The target was a Rieske domain-containing protein from a Bacteroidia bacterium.

Target sequence: MRRNVLILSVVIGFVSLGCQEKRESLLPNVDVYITISLTLPQFESLNYPGNVYVYSDRGYLNNGVYVVRMSPNDFAAFDVTCTDHLDKVAATRLEGGMVAKCPECKEEYQLFNYGYNADESKHLQQYRVERLEGGNVIVVRN

Starting binder sequence: MDEKELLKELKKQFRAFMKENPDLAEWYKQGKNGRLMALMYFYRHEVLPQGVPRKDRAKYKRAILKLN

In silico complex, binder last:
């Protein structure tokens, strides 16, 4: 029986879950600190599964930050910038199905799978999302 | 394992997983986005830890998304 693989809960590994993929800094000199109150009307979409909120004027070169509710209890956040095209400032565009597509290289980043492309060889810059006491406020930061 | 066999095995595992995770089962009922998120949660927390080589992950994810 594979006890040591399946015994550990999702909580262990949100940032180190199974894949052990750390949140590397793929973007130079970015400083992100965003506070979101989930009870405010402009953030209502974050109370439902699979909606993507685009927080403008933050992240690398102010391209924006995607914020997504990944599960009933967890959020994720990603820089809008394509990590293969930093010098061109290629901002991905949100498409249906929670996919962010780079207009330059046409690479598709799956926000529903933590910003990775299909074969998981590339990913968007991830930011930490912490839920404050009471659960109605989240903080997105590098 | 060919894709049909993989799909049958994943379907069985998904049904069992959702019985153990009622919060996700509720999300699964909330339309396309809820289904997508529940399927991807299943992929990352149940399937991937069983040891899926990186070269096979696109195939596994395609199969899981067909469970929708």
């Amino acid at each position: 029986m594979r006890r040591n693989v399946l015994i550990l809960s999702v909580v262990i590994g949100f940032v180190s879950l199974g894949c052990q993929e750390k949140r590397e800094s793929l973007l130079p000199n970015v400083d992100v600190y965003i506070t979101i109150s989930l009870t405010l009307p402009q953030f209502e979409s974050l109370n439902y599964p699979g909606n993507v909120y685009v927080y403008s004027d933050r992240g690398y070169l102010n391209n924006g930050v995607y914020v997504v509710r990944m599960s009933p209890n967890d959020f994720a956040a990603f820089d809008v910038t394509c990590t293969d095209h930093l010098d061109k400032v290629a901002a991905t565009r949100l498409e249906g199905g929670m996919v962010a597509k780079c207009p330059e290289c046409k690479e598709e980043y799956q926000l529903f799978n933590y910003g990775y492309n299909a074969d998981e060889s590339k990913h968007l810059q991830q930011y930490r999302v912490e839920r404050l006491e009471g659960g109605n406020v989240i903080v997105v930061r590098n | 394992m060919d894709e049909k066999e993989l799909l049958k095995e994943l379907k069985k595992q998904f049904r069992a997983f959702m019985k153990e995770n009622p919060d996700l089962a509720e999300w699964y009922k909330q339309g396309k986005n809820g289904r997508l998120m529940a399927l991807m949660y299943f992929y990352r927390h149940e399937v991937l830890p069983q040891g899926v080589p990186r070269k096979d992950r696109a195939k596994y994810k395609r199969a899981i998304l067909k469970l929708n």

All structures and effects on binding described here came from computational prediction rather than laboratory measurement.

The M37F substitution enhanced predicted affinity for the target. From the binder's third helix, methionine had rested against target residues M70, M98 and F112. Phenylalanine kept these contacts and also reached G50 and V68, so the ring probably filled this largely nonpolar site more completely. This design became the parent sequence, the basis for further edits.

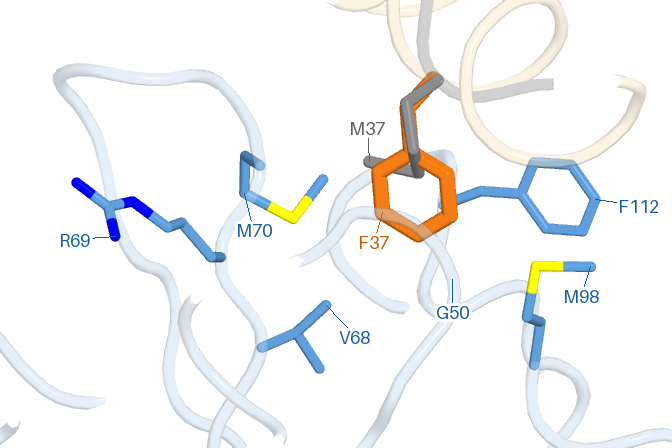
M37F beside target G50, V68, R69, M70, M98 and F112, with the old side chain gray, the new one orange and target residues blue. The close-ups each come from a single predicted structure, whose polar contacts are dashed; a bond that most other predictions lack is treated as absent in the text.

In the presence of F37E, Y41R and K61F, predicted binding appeared greatly diminished, and no reliable pose emerged. The edits put a charge where F37 had met nonpolar groups, removed a tyrosine that had hydrogen-bonded to target D74, and eliminated the salt bridge from binder K61 to target E120. Any of these could have contributed, and the parent sequence was retained.

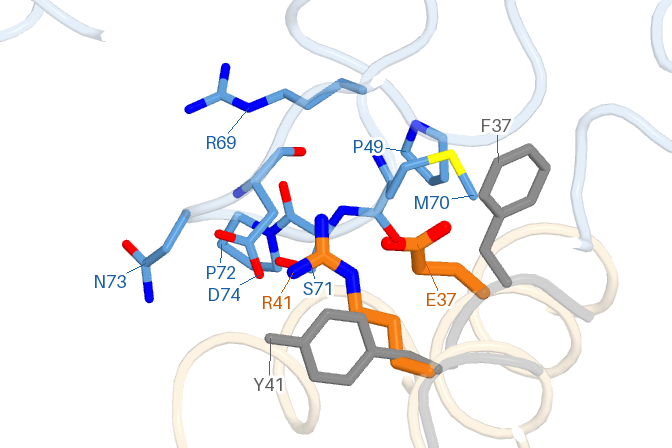
F37E and Y41R laid onto the parent's pose, near target P49 and R69 through D74.

Against the parent sequence, the L24K, Y43Q and R44Y variant lost heavily on predicted affinity and could not be placed with confidence. Binder L24 had touched target S71, while Y43 and R44 had held target E120 through a hydrogen bond and a salt bridge, respectively. Disturbing both partners of that carboxylate may have been costly. The edits were dropped.

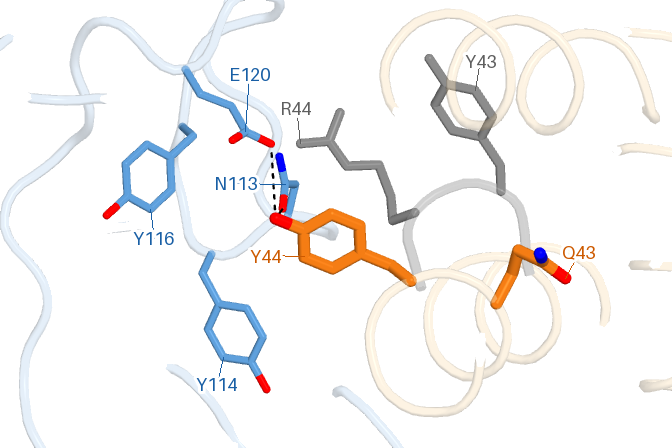
R44Y and Y43Q near target N113, Y114, Y116 and E120.

When the binder carried D23E, R54K and A63V, its predicted affinity fell. The longer E23 kept its contact with target P72 and added a hydrogen bond to N73. Binder position 54 only grazed the target loop around E120 with either side chain, and position 63 made no lasting contact. These contacts did not explain the decline, and the parent sequence stood.

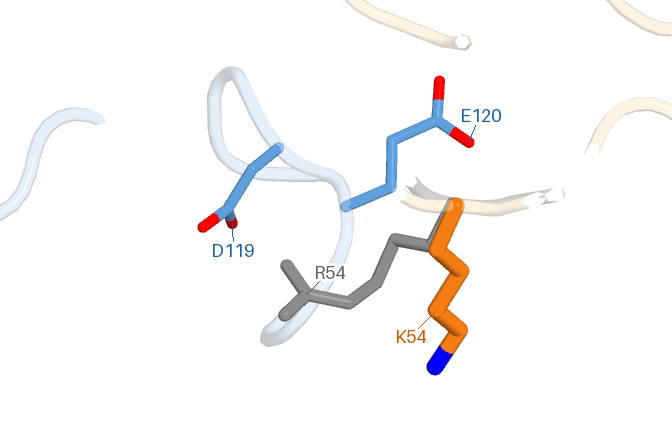
R54K near target D119 and E120, with the old binder laid onto the new pose.

For the W27F variant, the computed strength of binding shrank. In the second helix, tryptophan had spanned target P49 and the stretch from R69 to P72. The smaller ring no longer reached M70, and binder Y41 lost its hold on target D74. Reduced coverage was a plausible cause in this background, and the edit was not kept.

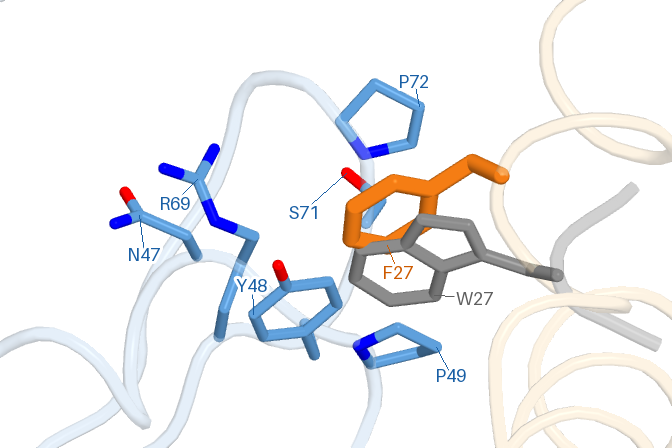
W27F near target P49, R69, S71 and P72, with the old binder laid onto the new pose.

With L7E, W27F and Y28F together, predicted binding went up. Binder position 7 had no steady target contact before or after, and F27 again missed target M70. However, F28 lay against target P49 and S71, which the tyrosine had not consistently touched. The pose shifted, bringing binder L24 to target P72 and Q30 to Y48, while binder N33 gained a hydrogen bond to the target's G50 backbone.

Since W27F alone had been unfavorable, its companions evidently offset it. Removing the hydroxyl at position 28 may have let that ring settle against the proline, although a contribution from L7E could not be excluded. This design became the parent sequence.

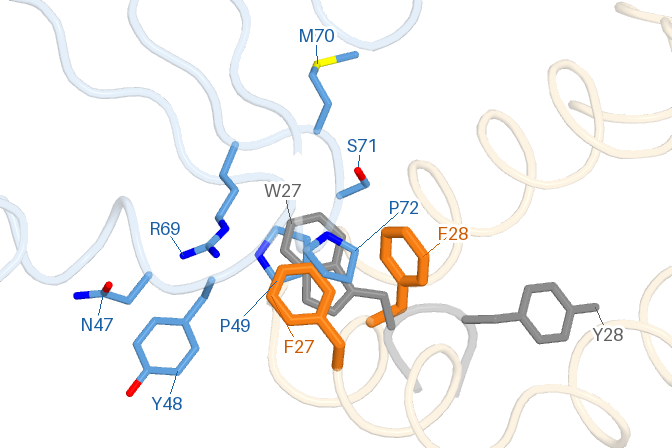
W27F and Y28F beside target N47 through P49 and R69 through P72.

The L36F substitution reduced predicted affinity. Like leucine, the ring touched target M98 and F112, but binder N33 lost its backbone hydrogen bond and F37 lost contact with M98. The rigid group seemed to unsettle its neighbors without reaching anything new, so leucine stayed.

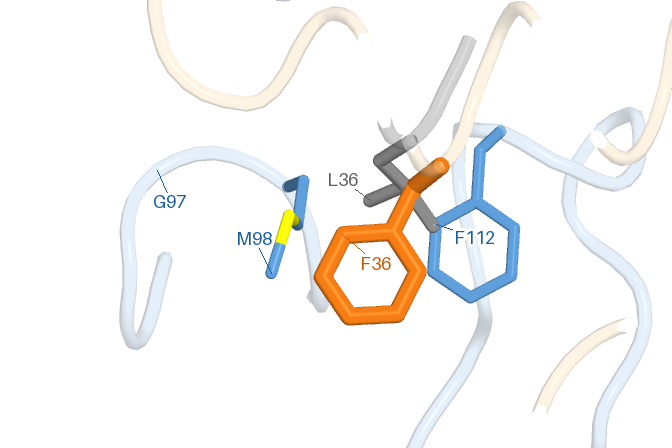
L36F beside target G97, M98 and F112.

In the presence of F37A, modelled binding appeared diminished. Alanine touched only target P49, giving up the ring's contacts with G50, V68, M70, M98 and F112. As with M37F, this single edit suggested that the site rewarded a side chain large enough to fill it. The parent sequence kept F37.

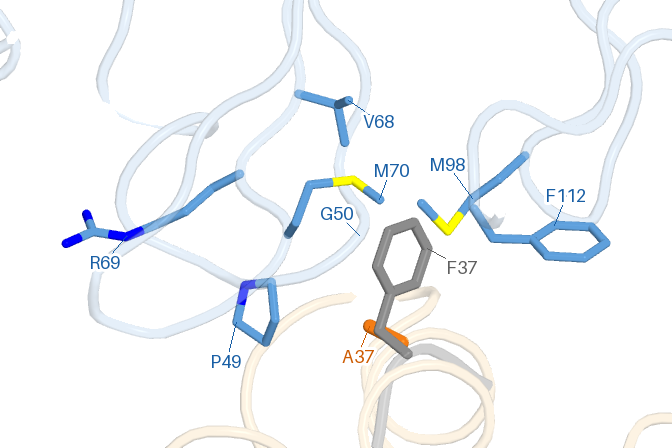
F37A among target P49, G50, V68, R69, M70, M98 and F112.

Against the parent sequence, the F27L, K32R and K61H variant lost by a wide margin on predicted affinity, and its pose was uncertain. Binder K32 had scarcely met the target. Likelier causes were the loss of the F27 ring beside target P49 and P72, and a short, mostly neutral histidine replacing the lysine paired with target E120. None of the edits was retained.

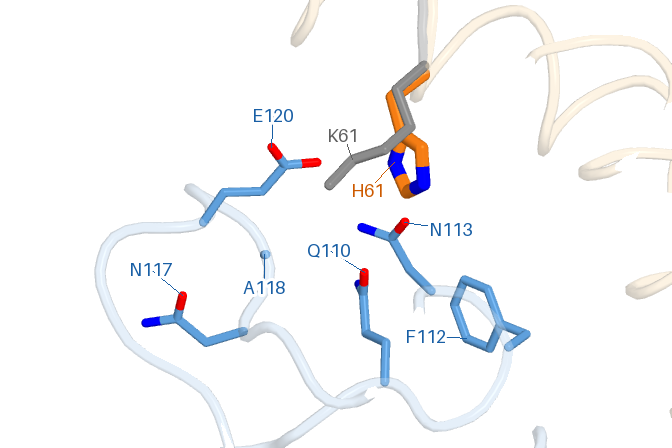
K61H laid onto the parent's pose, near target Q110, F112, N113, N117, A118 and E120.

When the binder carried F28K, F37E and K61V, its expected affinity fell sharply, with no dependable pose. Charged groups replaced the rings that had covered target P49 and the site around M70, and valine could not form a salt bridge with target E120. The separate costs were unresolved, and the design was set aside.

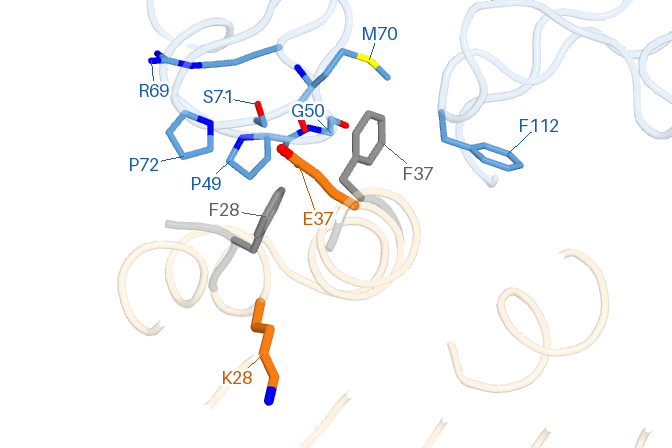
F37E and F28K laid onto the parent's pose, near target P49, G50, R69 through P72 and F112.

For the F27W, L36W and F37Q variant, the predicted strength of binding persisted at about the parent's level. In a shifted pose, binder W27 added target Y48 and M70 to its contacts, W36 kept M98 and F112, and binder F28 lost P49 and S71. Binder Q37 hydrogen-bonded to the target backbone at G50, R69 and M70. The site could thus apparently accommodate a neutral polar group that found partners, at least alongside these tryptophans. The parent sequence was unchanged.

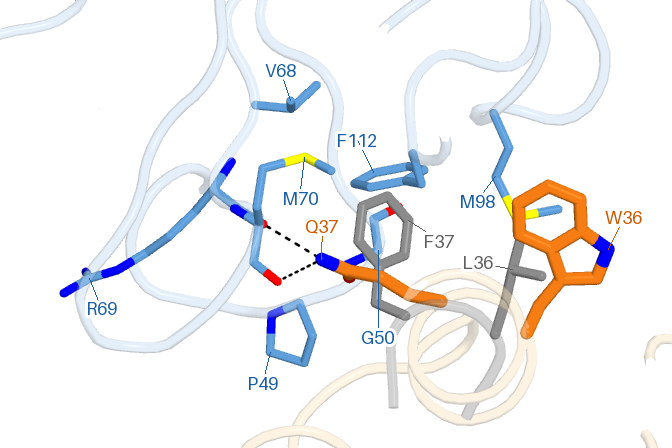
F37Q and L36W near target P49, G50, V68, R69, M70, M98 and F112.

With F27L, R44F and K61S, predicted binding went down steeply, and the binder found no convincing placement. The design gave up the ring at binder position 27, the arginine lying against target Y114 and the lysine paired with target E120. Losses at both ends of the interface may have compounded one another. The edits were discarded.

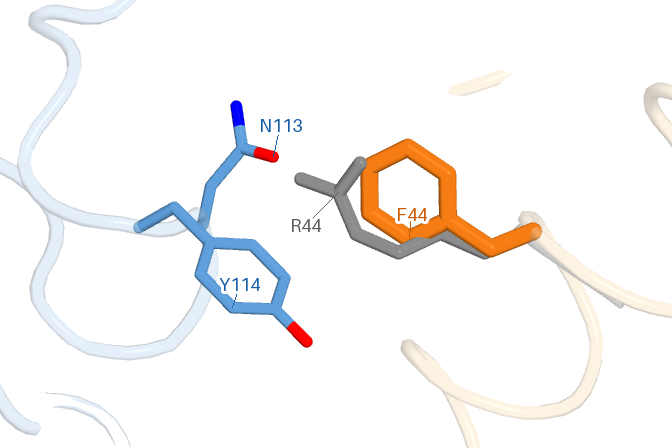
R44F laid onto the parent's pose, beside target N113 and Y114.

The combined M40F, K59R and L65R substitutions enhanced predicted affinity. Binder F40 met target F112 and N113, as methionine had, and R65 took over the leucine's contact with F112. Position 59 remained without a steady partner. Binder K61 traded its hydrogen bond to the target's A118 backbone for one to N113. An aromatic ring and an arginine can both sit well against phenylalanine, but no edit could be credited individually. This design became the parent sequence.

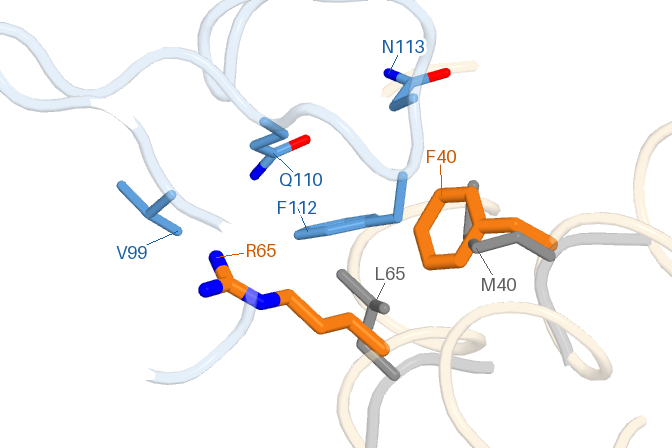
M40F and L65R near target V99, Q110, F112 and N113.

In the presence of N33M, L36N and R65I, computed binding appeared much diminished, and no trustworthy pose was obtained. Methionine lacked the amide of binder N33, which had hydrogen-bonded to the target's G50 backbone. The other edits altered side chains bordering target F112, making one polar and the other shorter and uncharged. Both regions may have suffered, and the parent sequence remained.

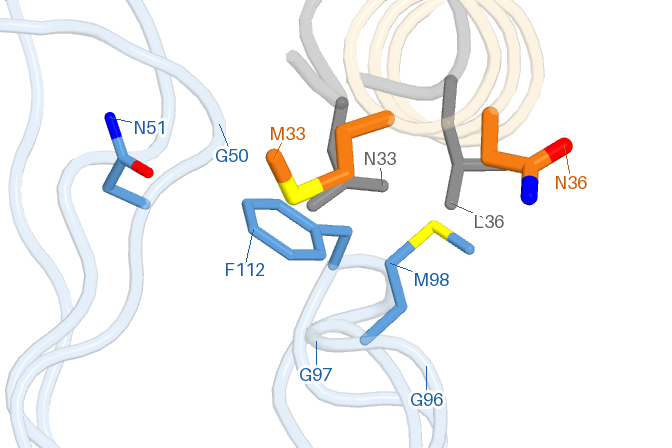
N33M and L36N near target G50, N51, G96 through M98 and F112.

Against the parent sequence, the F27Y, L36K and K61I variant lost heavily on predicted affinity. The pose moved, Y27 no longer touched target R69, and K36 brought a charge near target F112. Binder I61 still touched target E120 but could neither pair with it nor hydrogen-bond to N113. Binder R44 took up both interactions, evidently without making up the deficit. The design was not carried forward.

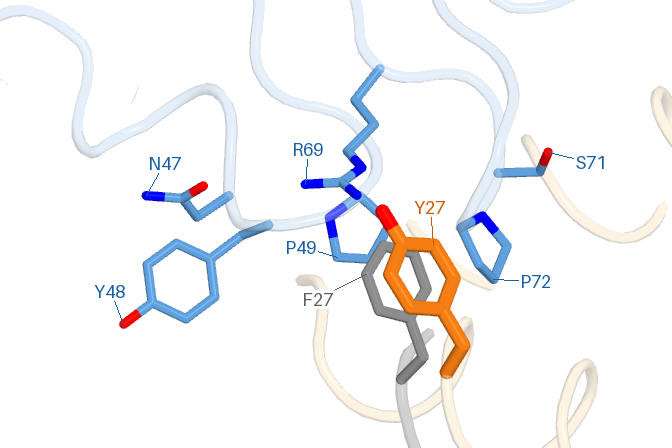
F27Y beside target N47, Y48, P49, R69, S71 and P72.

When the binder carried F28M, N33L and R65L, its predicted affinity fell substantially. Binder M28 kept target P49 but lost S71, and L33 touched target G50, G97 and M98 without the backbone hydrogen bond. Binder L65 made no steady contact, and K61 lost target N113. New polar contacts with target E120 and N117 apparently did not compensate, and the parent sequence was kept.

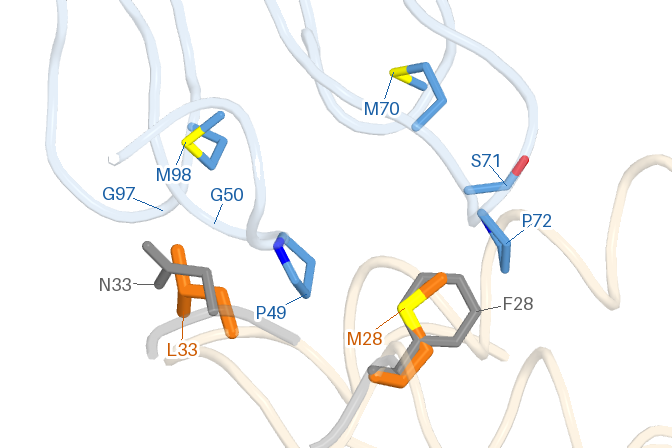
N33L and F28M near target P49, G50, M70, S71, P72, G97 and M98.

For the F27I, L36I and K61N variant, the modelled strength of binding shrank. In an altered pose, binder I27 retained only target P72, and F28 left P49 and S71, suggesting that the branched side chain covered this surface poorly. Binder I36 still met target F112, while N61 hydrogen-bonded to target Q110 and no longer engaged N113 or E120. These edits were dropped.

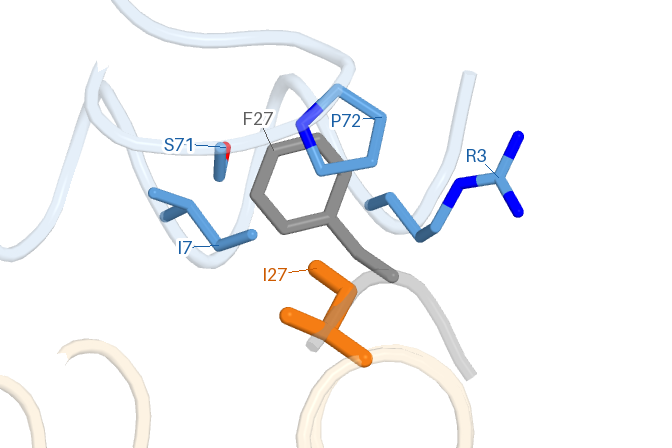
F27I near target R3, I7, S71 and P72, with the old binder laid onto the new pose.

The best design overall carried L7E, W27F, Y28F, M37F, M40F, K59R and L65R. It was predicted to bind far better than the starting binder, through a confidently modelled interface.

Final binder sequence: MDEKELEKELKKQFRAFMKENPDLAEFFKQGKNGRLFALFYFYRHEVLPQGVPRKDRARYKRAIRKLN

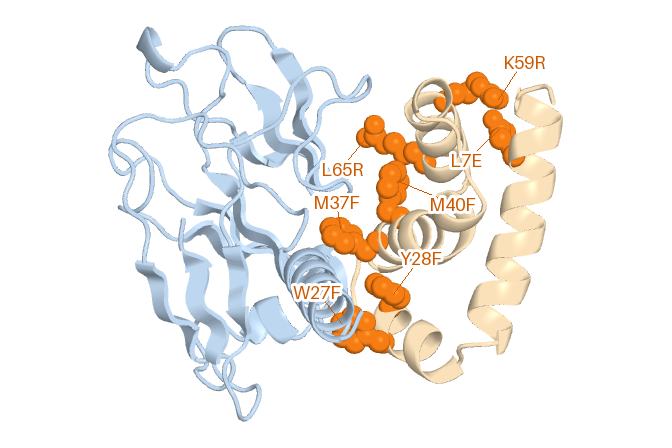
The final complex, with the target pale blue, the binder pale orange and side chains that differ from the start as orange spheres.

The predictions favored a largely aromatic binder face with a few well-placed polar groups. The clearest preference was for phenylalanine over methionine or alanine at binder position 37, facing target V68, M70, M98 and F112, although glutamine with backbone partners was tolerated in one combination. Target P49, S71 and P72 were well served by phenylalanines at binder positions 27 and 28, though F27 was unfavorable as a lone replacement for tryptophan. Target F112 was best surrounded by binder L36, F40 and R65, with the last two supported only as part of a combined change.

Among polar contacts, the predictions favored keeping binder N33 at the target's G50 backbone, R44 against target Y114, and K61 beside target N113 and E120. Every design that replaced one of these fared worse, though always with other edits present. The same caveat applied to charges at binder positions 28, 36 and 37 and to aliphatic side chains at 27, which were best avoided. Phenylalanine at position 36 was disfavored even on its own.